# Antibody swaps against Immunity protein 22

The surface this antibody Fv covers on bacterial Immunity protein 22 runs from an N-terminal loop, across strands bearing leucine and tyrosine, to a partly charged helical patch. All structures and outcomes here are computed predictions, not measurements.

Target: MASNKQCFLVNIWIGIADENFGNYIDQDRYGDECAFCQDIGQRYDVDTFSVYVAENLVDLDDLIVEIPFSESYEDVLIGKCNEIGLTKANAYISILNEKLEIADKTKDFSGLRFIGTFYYYLPDEWSKNGVI

Starting binder: VH: QVQLVQSGAEVKKPGSSVKVSCKASGGILKYDAINWVRQAPGQGLEWMGGINPSLDIKNYAQKFQGRVTITADKSTSTAYMELSSLRSEDTAVYYCARASAELGFLPSALDVWGQGTTVTVSS VL: QSVLTQPPSASGTPGQRVTISCSGSSSDTGLLGLNWYQQLPGTAPKLLIYDDDERLSGVPDRFSGSKSGTSASLAISGLQSEDEADYYCAAWDLSPSTLVFGGGIKLTVL

The two are predicted to dock like this:
Amino acid sequence: MASNKQCFLVNIWIGIADENFGNYIDQDRYGDECAFCQDIGQRYDVDTFSVYVAENLVDLDDLIVEIPFSESYEDVLIGKCNEIGLTKANAYISILNEKLEIADKTKDFSGLRFIGTFYYYLPDEWSKNGVI
Amino acid sequence: QVQLVQSGAEVKKPGSSVKVSCKASGGILKYDAINWVRQAPGQGLEWMGGINPSLDIKNYAQKFQGRVTITADKSTSTAYMELSSLRSEDTAVYYCARASAELGFLPSALDVWGQGTTVTVSS
Amino acid sequence: QSVLTQPPSASGTPGQRVTISCSGSSSDTGLLGLNWYQQLPGTAPKLLIYDDDERLSGVPDRFSGSKSGTSASLAISGLQSEDEADYYCAAWDLSPSTLVFGGGIKLTVL
């Protein structure tokens, strides 16, 4: 009998990156004083951290499909964004496989908003090969 | 207004199999997971397994692996649980329950439950 | 594999505030999204609280959930006779990707 399909976590921020965004997330330069790291209560693992900033605002559908493993959660993520009135953005952050203890989930993250924690599954070919 | 409607009560002999159906009426199974939970007389809730048909994902409790098969037919919005090699301790009420994707979570937040199907295993 | 432990019973009187507990292992960091279910006699369980403290739409605000570390609580204020039921906590265990129920707690309203 096949093993259970394992699920994993993804934490997602979406919004319009302000002019300080690059410095805000720069853990290499600022170490423990990285402002994003302080806001999420820990340093992030560069291997599970993804960030994207587009030059122009795009529709959420176009941005969200680019987030890692988004086919597992994209419809739910879109729904939550709509609930808070977020319809266009140029940036996202995603952090895989971490249970984060964020002190203030409603604060401004340098123009982005914390949308929530979602679940994803690996494609079968990834699971067979052990790529992640 | 999603409802889960289960097939009727069954009386079975030891060593046989039972297949319980769970039809999701008024709702969409595209994003949802259907879970199976049983409850023996006077006992607590026991998760058996679940299926997310859209992602083609199945998960089983270790206790039931090898005896339980969970399937779904998306065209009829119906899930099935088949338990084989029945024994008297399998006498229980069997529930199906939906984990809604709208709550943003894994199949752990079971917000809609079927009415239950009583399965009695006796000689 | 993870275990959720609940005391077997609790009691209260009408109008009282009661708290129902649920404990996970201190070594288990893989449990996600603690949920609370109410089961009235002869009925299917009913979801009250999901994701530790989020109340499902239609659930009275006298029901509240909280979690601190490996311990979780369901609080019921203004206790009513119809609150007499079994209460289960549950959470998803990421490894081995299974749903875990607590053993349940019988609440008696005296």

Numbering is sequential along each chain. Binder residues are marked heavy or light, and unmarked residues are the target's. Each variant is built on the best design so far, the template.

## Light P96Q

Q: Light P96, in CDR-L3, hydrogen-bonds to N4 through its backbone. Following this swap, how does binding compare with the start?

A: It is predicted to bind better and becomes the template. Glutamine keeps the bond, and light K67 no longer sits near K99, which may ease repulsion.

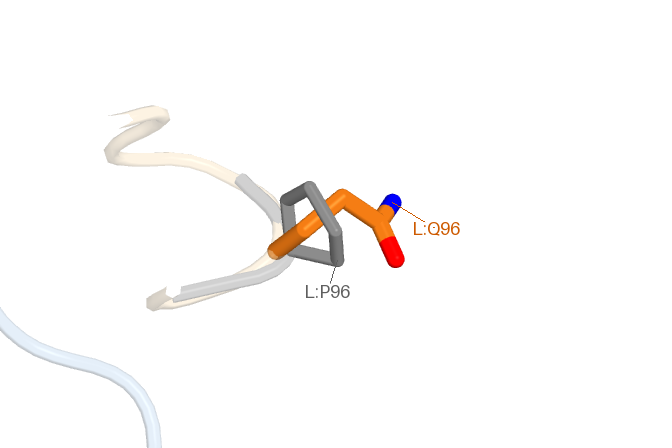
Light P96Q, old side chain gray and new orange, with no target residue (blue in other close-ups) near enough to draw. These views use one predicted model apiece and draw its polar contacts as dashes; some don't hold up in repeat predictions, and the text doesn't count them.

## Heavy I57M, heavy P107W, light S95Y

Q: Heavy I57 rests against K5 and Y121, heavy P107 against Y119, and light S95 grazes Q6. Would these swaps mature affinity?

A: No, they erode predicted affinity, and the template stays. No reliable pose emerges. The larger rings may crowd the interface, but no swap is isolated.

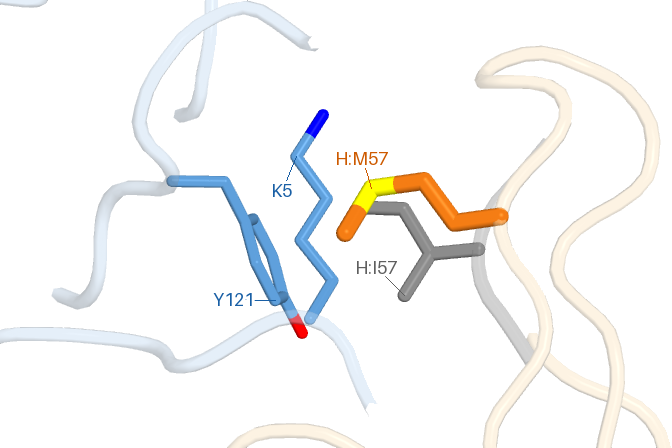
Heavy I57M with target K5 and Y121.

## Heavy N59Q, heavy E102Q, heavy P107G, light S95L

Q: Heavy N59 touches N4, the heavy E102 backbone bonds to K80, heavy P107 meets Y119, and light S95 brushes Q6. Any binding benefit?

A: None. The set is a predicted liability and is dropped. Heavy Q59 bonds to the K5 backbone, but the K80 bond disappears. Heavy G107 nearly leaves Y119, though heavy F105 and light L32 now reach it. Glycine may loosen CDR-H3.

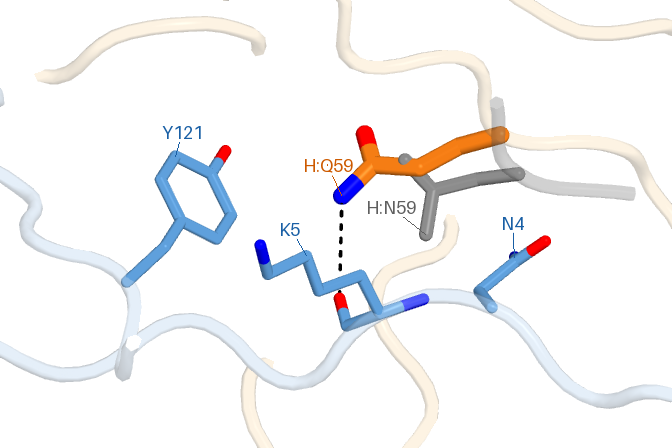
Heavy N59Q with target N4, K5 and Y121.

## Heavy Y31N, N52E, F105E and L106I

Q: Heavy Y31 bonds to the E71 backbone and covers S72, Y73, D75 and V76. Heavy N52 has no steady partner, heavy F105 contacts L9, K99 and T117, and heavy L106 skims C7, L9 and Y119. How does this variant compare?

A: It is predicted to bind better, and all four swaps carry forward. Heavy N31 keeps only V76, and heavy E105 only T117. Heavy E52 and heavy I106 settle against Y119, the glutamate adding a hydrogen bond. That hold on Y119 may help, though the swaps share the credit.

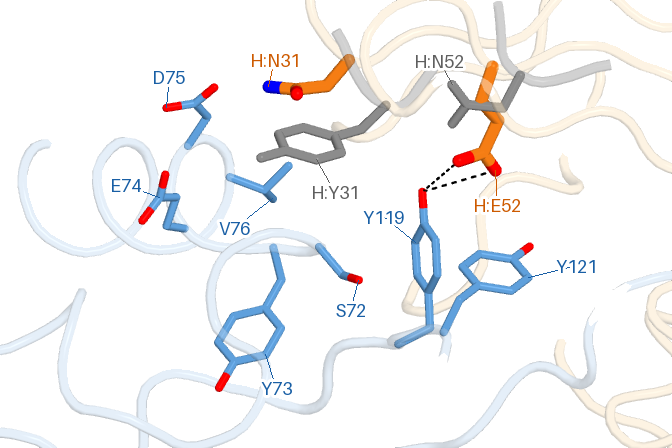
Heavy Y31N and heavy N52E with target S72 through V76, Y119 and Y121.

## Heavy N31D, heavy E52G, light S97R

Q: Heavy N31 touches V76 and heavy E52 bonds to Y119. Light S97 bonds to N4 and the backbones of K5 and C7. Is this an affinity-maturing change?

A: No, predicted affinity falls sharply, and the template stands. The binder cannot be placed with confidence. Plausibly, glycine forfeits the Y119 bond, arginine crowds the loop, or aspartate repels the acidic helix.

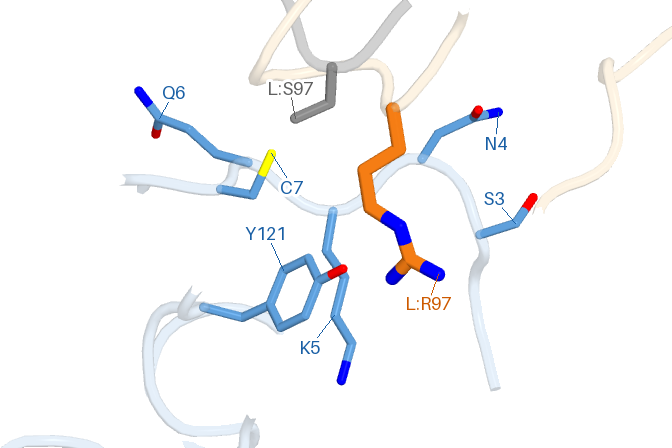
Light S97R with target S3 through C7 and Y121.

## Heavy N31Y

Q: Heavy N31, in CDR-H1, contacts just V76. Any benefit from restoring tyrosine?

A: None. It is a predicted liability, so asparagine stays. Tyrosine regains the E71 backbone bond and broad helix contact, but heavy E52 stops packing against Y119. The ring may gain locally at the expense of fit elsewhere.

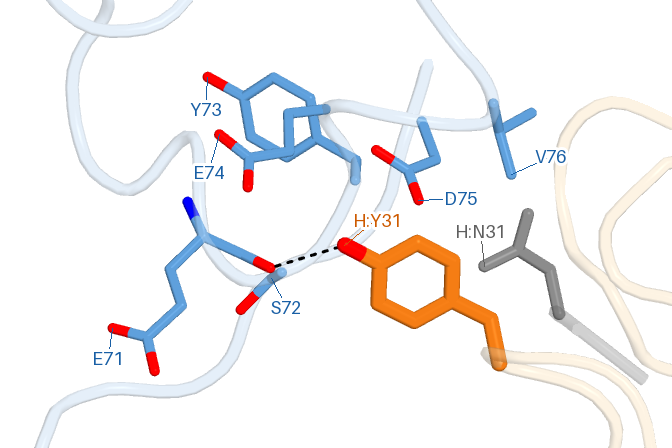
Heavy N31Y with target E71 through V76.

## Heavy E105F

Q: Heavy E105, in CDR-H3, lies against T117. With phenylalanine back, how does binding compare?

A: Modelled binding is worse, so glutamate stays. The ring lands on V76, Y119 and Y121. Light L32 shifts from K99 to Y119, heavy E52 loses its Y119 packing, and heavy L55 leaves S72. Seeking hydrophobic neighbours, the ring may pull the interface into a poorer arrangement.

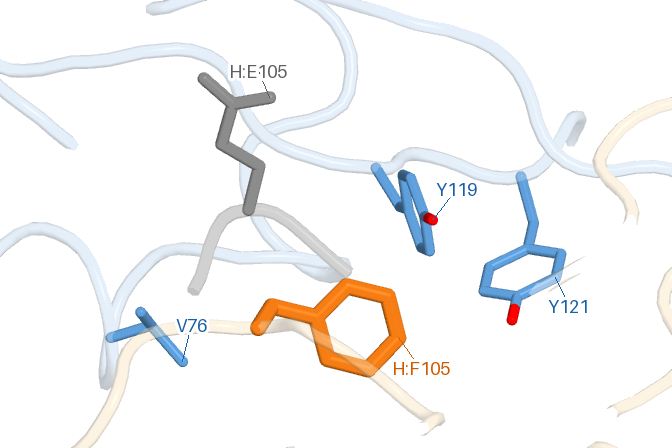
Heavy E105F with target V76, Y119 and Y121, the old binder overlaid on the new pose.

## Heavy E52F, heavy N59S, light S95L, light S97N

Q: Heavy E52 bonds to Y119, heavy N59 touches N4, light S95 grazes Q6, and light S97 bonds to N4, K5 and C7. Would these swaps mature affinity?

A: No, they erode predicted affinity severely and are discarded. Heavy F52 only skims Y121, heavy S59 keeps N4, and light L95 has no steady contact. Light N97 touches C7 without bonding to it. The lost Y119 and C7 hydrogen bonds are likely costs.

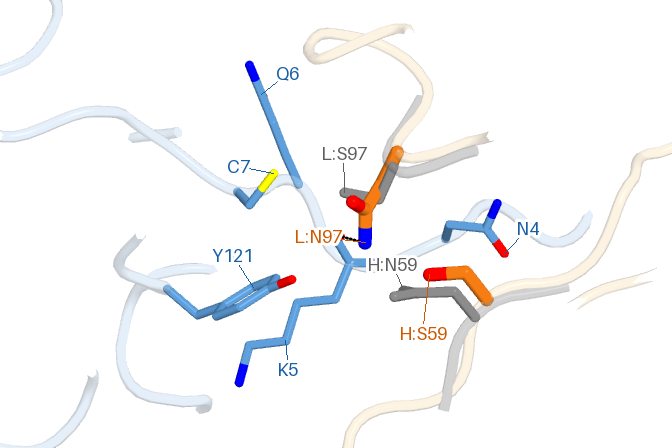
Light S97N and heavy N59S with target N4 through C7 and Y121.

## Heavy N31F, light L32V, light W92P

Q: Heavy N31 meets V76, light L32 leans on L9 and K99, and light W92 brushes C7 and Y121. Any binding benefit?

A: None. This is a large predicted liability, and the template holds. With no dependable pose, contacts cannot explain it. Proline might distort CDR-L3, and valine might fall short of L9.

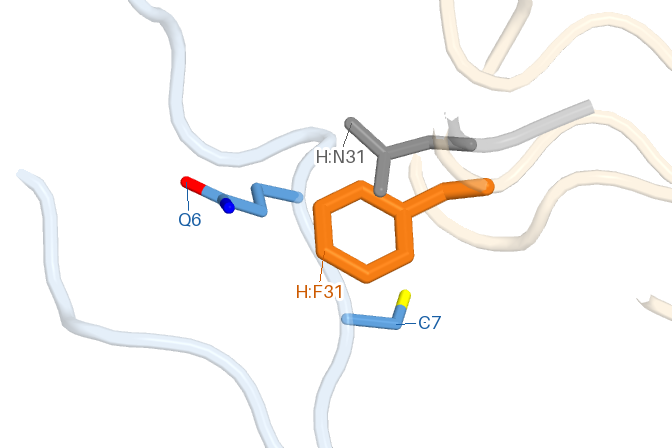
Heavy N31F with target Q6 and C7, the old binder overlaid on the new pose.

## Heavy E52F, heavy L55N, light S97N

Q: Heavy E52 bonds to Y119, heavy L55 rests on S72, and light S97 holds N4, K5 and C7. How does this variant compare with the template?

A: It is predicted to bind far worse and is dropped. Heavy F52 touches Y119 and light N97 touches C7, but both hydrogen bonds are gone, and heavy N55 loses S72. Packing seems a poor substitute here, though the swaps' effects cannot be separated.

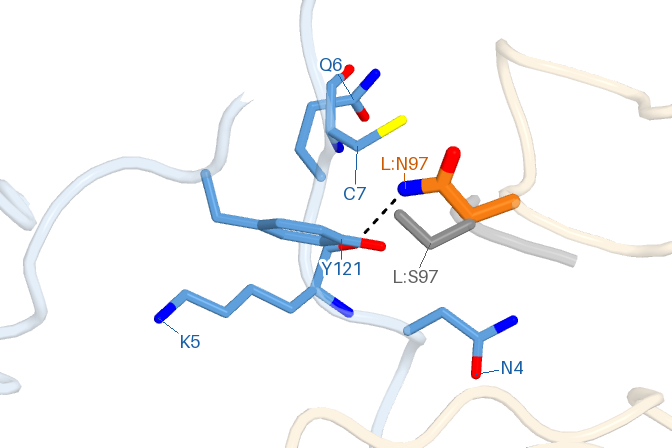
Light S97N with target N4 through C7 and Y121.

## Heavy N31Y, K58I and I106L

Q: Heavy N31 contacts V76, heavy K58 grazes N4, and heavy I106 sits against Y119. Would this count as affinity maturation?

A: Yes, predicted affinity rises, making this the template. Heavy Y31 spreads over the helix, bonding to the E71 and E74 backbones, and heavy K30 forms a salt bridge with E74. Heavy I58 and heavy L106 make only faint contact, and heavy E52 lets go of Y119. Since tyrosine alone fares worse, one or both companion swaps probably matter, though the contacts do not show how.

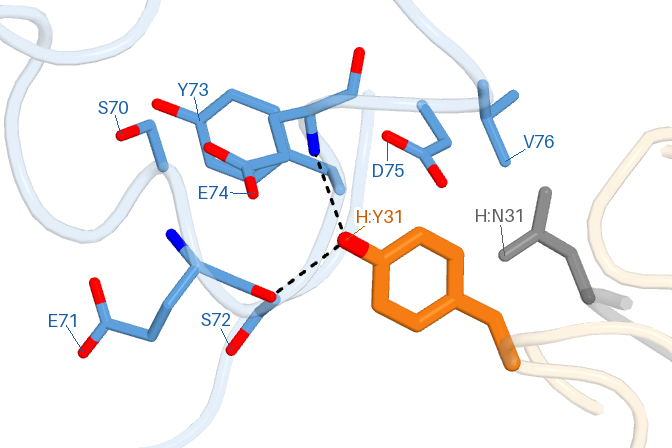
Heavy N31Y with target S70 through V76.

## Heavy Y31F, light S95G, light S97T

Q: Heavy Y31 bonds to the E71 and E74 backbones, light S95 skims Q6, and light S97 bonds to N4, K5 and C7. Any binding benefit?

A: Neither benefit nor harm is predicted, so the template stays. Phenylalanine lacks the hydroxyl for those backbone bonds, and the heavy K30 bridge breaks. Meanwhile heavy E52 bonds to Y119 and Y121, and light T97 preserves serine's bonds. Gains and losses may cancel.

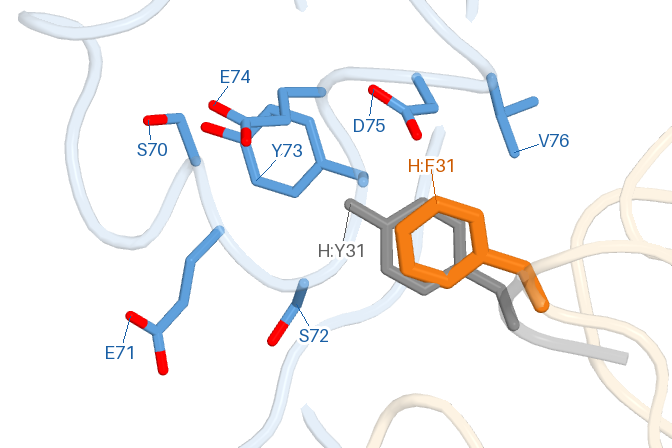
Heavy Y31F with target S70 through V76.

## Heavy E105P

Q: Heavy E105 now forms a salt bridge with K99 and touches T117. Following this swap, how does binding compare?

A: It is predicted to be worse, so glutamate remains. Proline and heavy L106 rest against Y119, which apparently cannot repay the lost charge pairing. Proline may also constrain the loop.

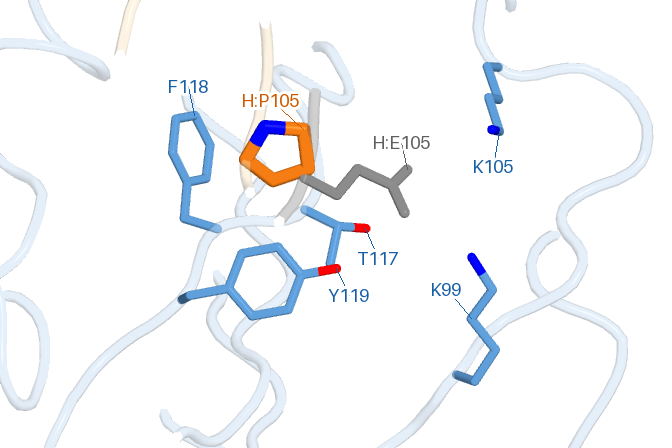
Heavy E105P with target K99, K105, T117, F118 and Y119.

## Heavy Y31N, light S95T, light Q96H

Q: Heavy Y31 covers the helix from E71 to V76, light S95 brushes Q6, and the light Q96 backbone bonds to N4. Would these swaps mature affinity?

A: Yes, predicted affinity improves, and all three are kept. Both light positions retain their contacts, while heavy N31 touches only V76. Heavy K30 loses E74, but heavy E52 regains Y119 and heavy L55 meets Y121. The smaller residue may let CDR-H2 seat better, though the light swaps could contribute.

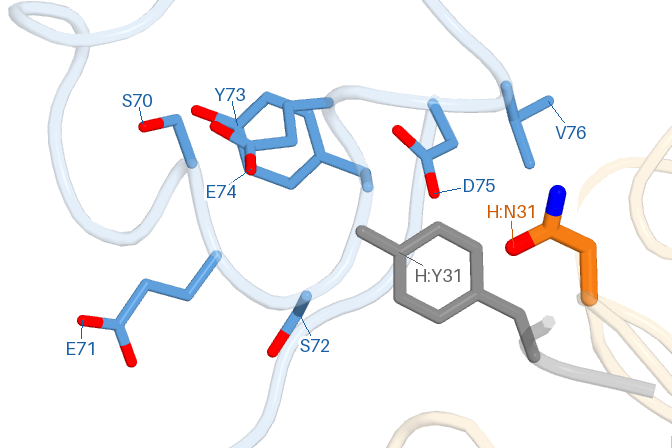
Heavy Y31N with target S70 through V76.

## What this target wants

That last variant is the overall best, predicted to bind far better than the start, with a confidently modelled interface. It carries heavy Y31N, N52E, K58I and F105E, plus light S95T and P96H.

Sequence: VH: QVQLVQSGAEVKKPGSSVKVSCKASGGILKNDAINWVRQAPGQGLEWMGGIEPSLDIINYAQKFQGRVTITADKSTSTAYMELSSLRSEDTAVYYCARASAELGELPSALDVWGQGTTVTVSS VL: QSVLTQPPSASGTPGQRVTISCSGSSSDTGLLGLNWYQQLPGTAPKLLIYDDDERLSGVPDRFSGSKSGTSASLAISGLQSEDEADYYCAAWDLTHSTLVFGGGIKLTVL

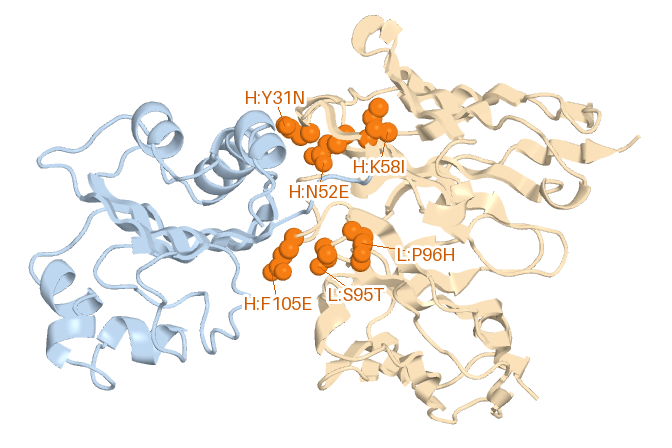
The whole complex, target pale blue and binder pale orange, with side chains that differ from the start as orange spheres.

The predictions favor glutamate at heavy 105, beside K99 and T117, where it beats phenylalanine and proline in single swaps. Grouped swaps also point to glutamate at heavy 52, able to hydrogen-bond to Y119, and serine or threonine at light 97 for the K5 and C7 backbones. At heavy 31, asparagine beats tyrosine directly, though rings are tolerated in some combinations.

Hydrophobic side chains complete the modelled interface: light L32 and light L94 on L9, heavy L55 and heavy I57 on Y121, and heavy P107 on Y119. Light 96 holds N4 through its backbone and accepts varied side chains.

The predictions disfavor sets that remove both the heavy 52 carboxylate and the light 97 hydroxyl, replace heavy P107, or put proline at light 92. They also caution against judging a swap by how much target it touches.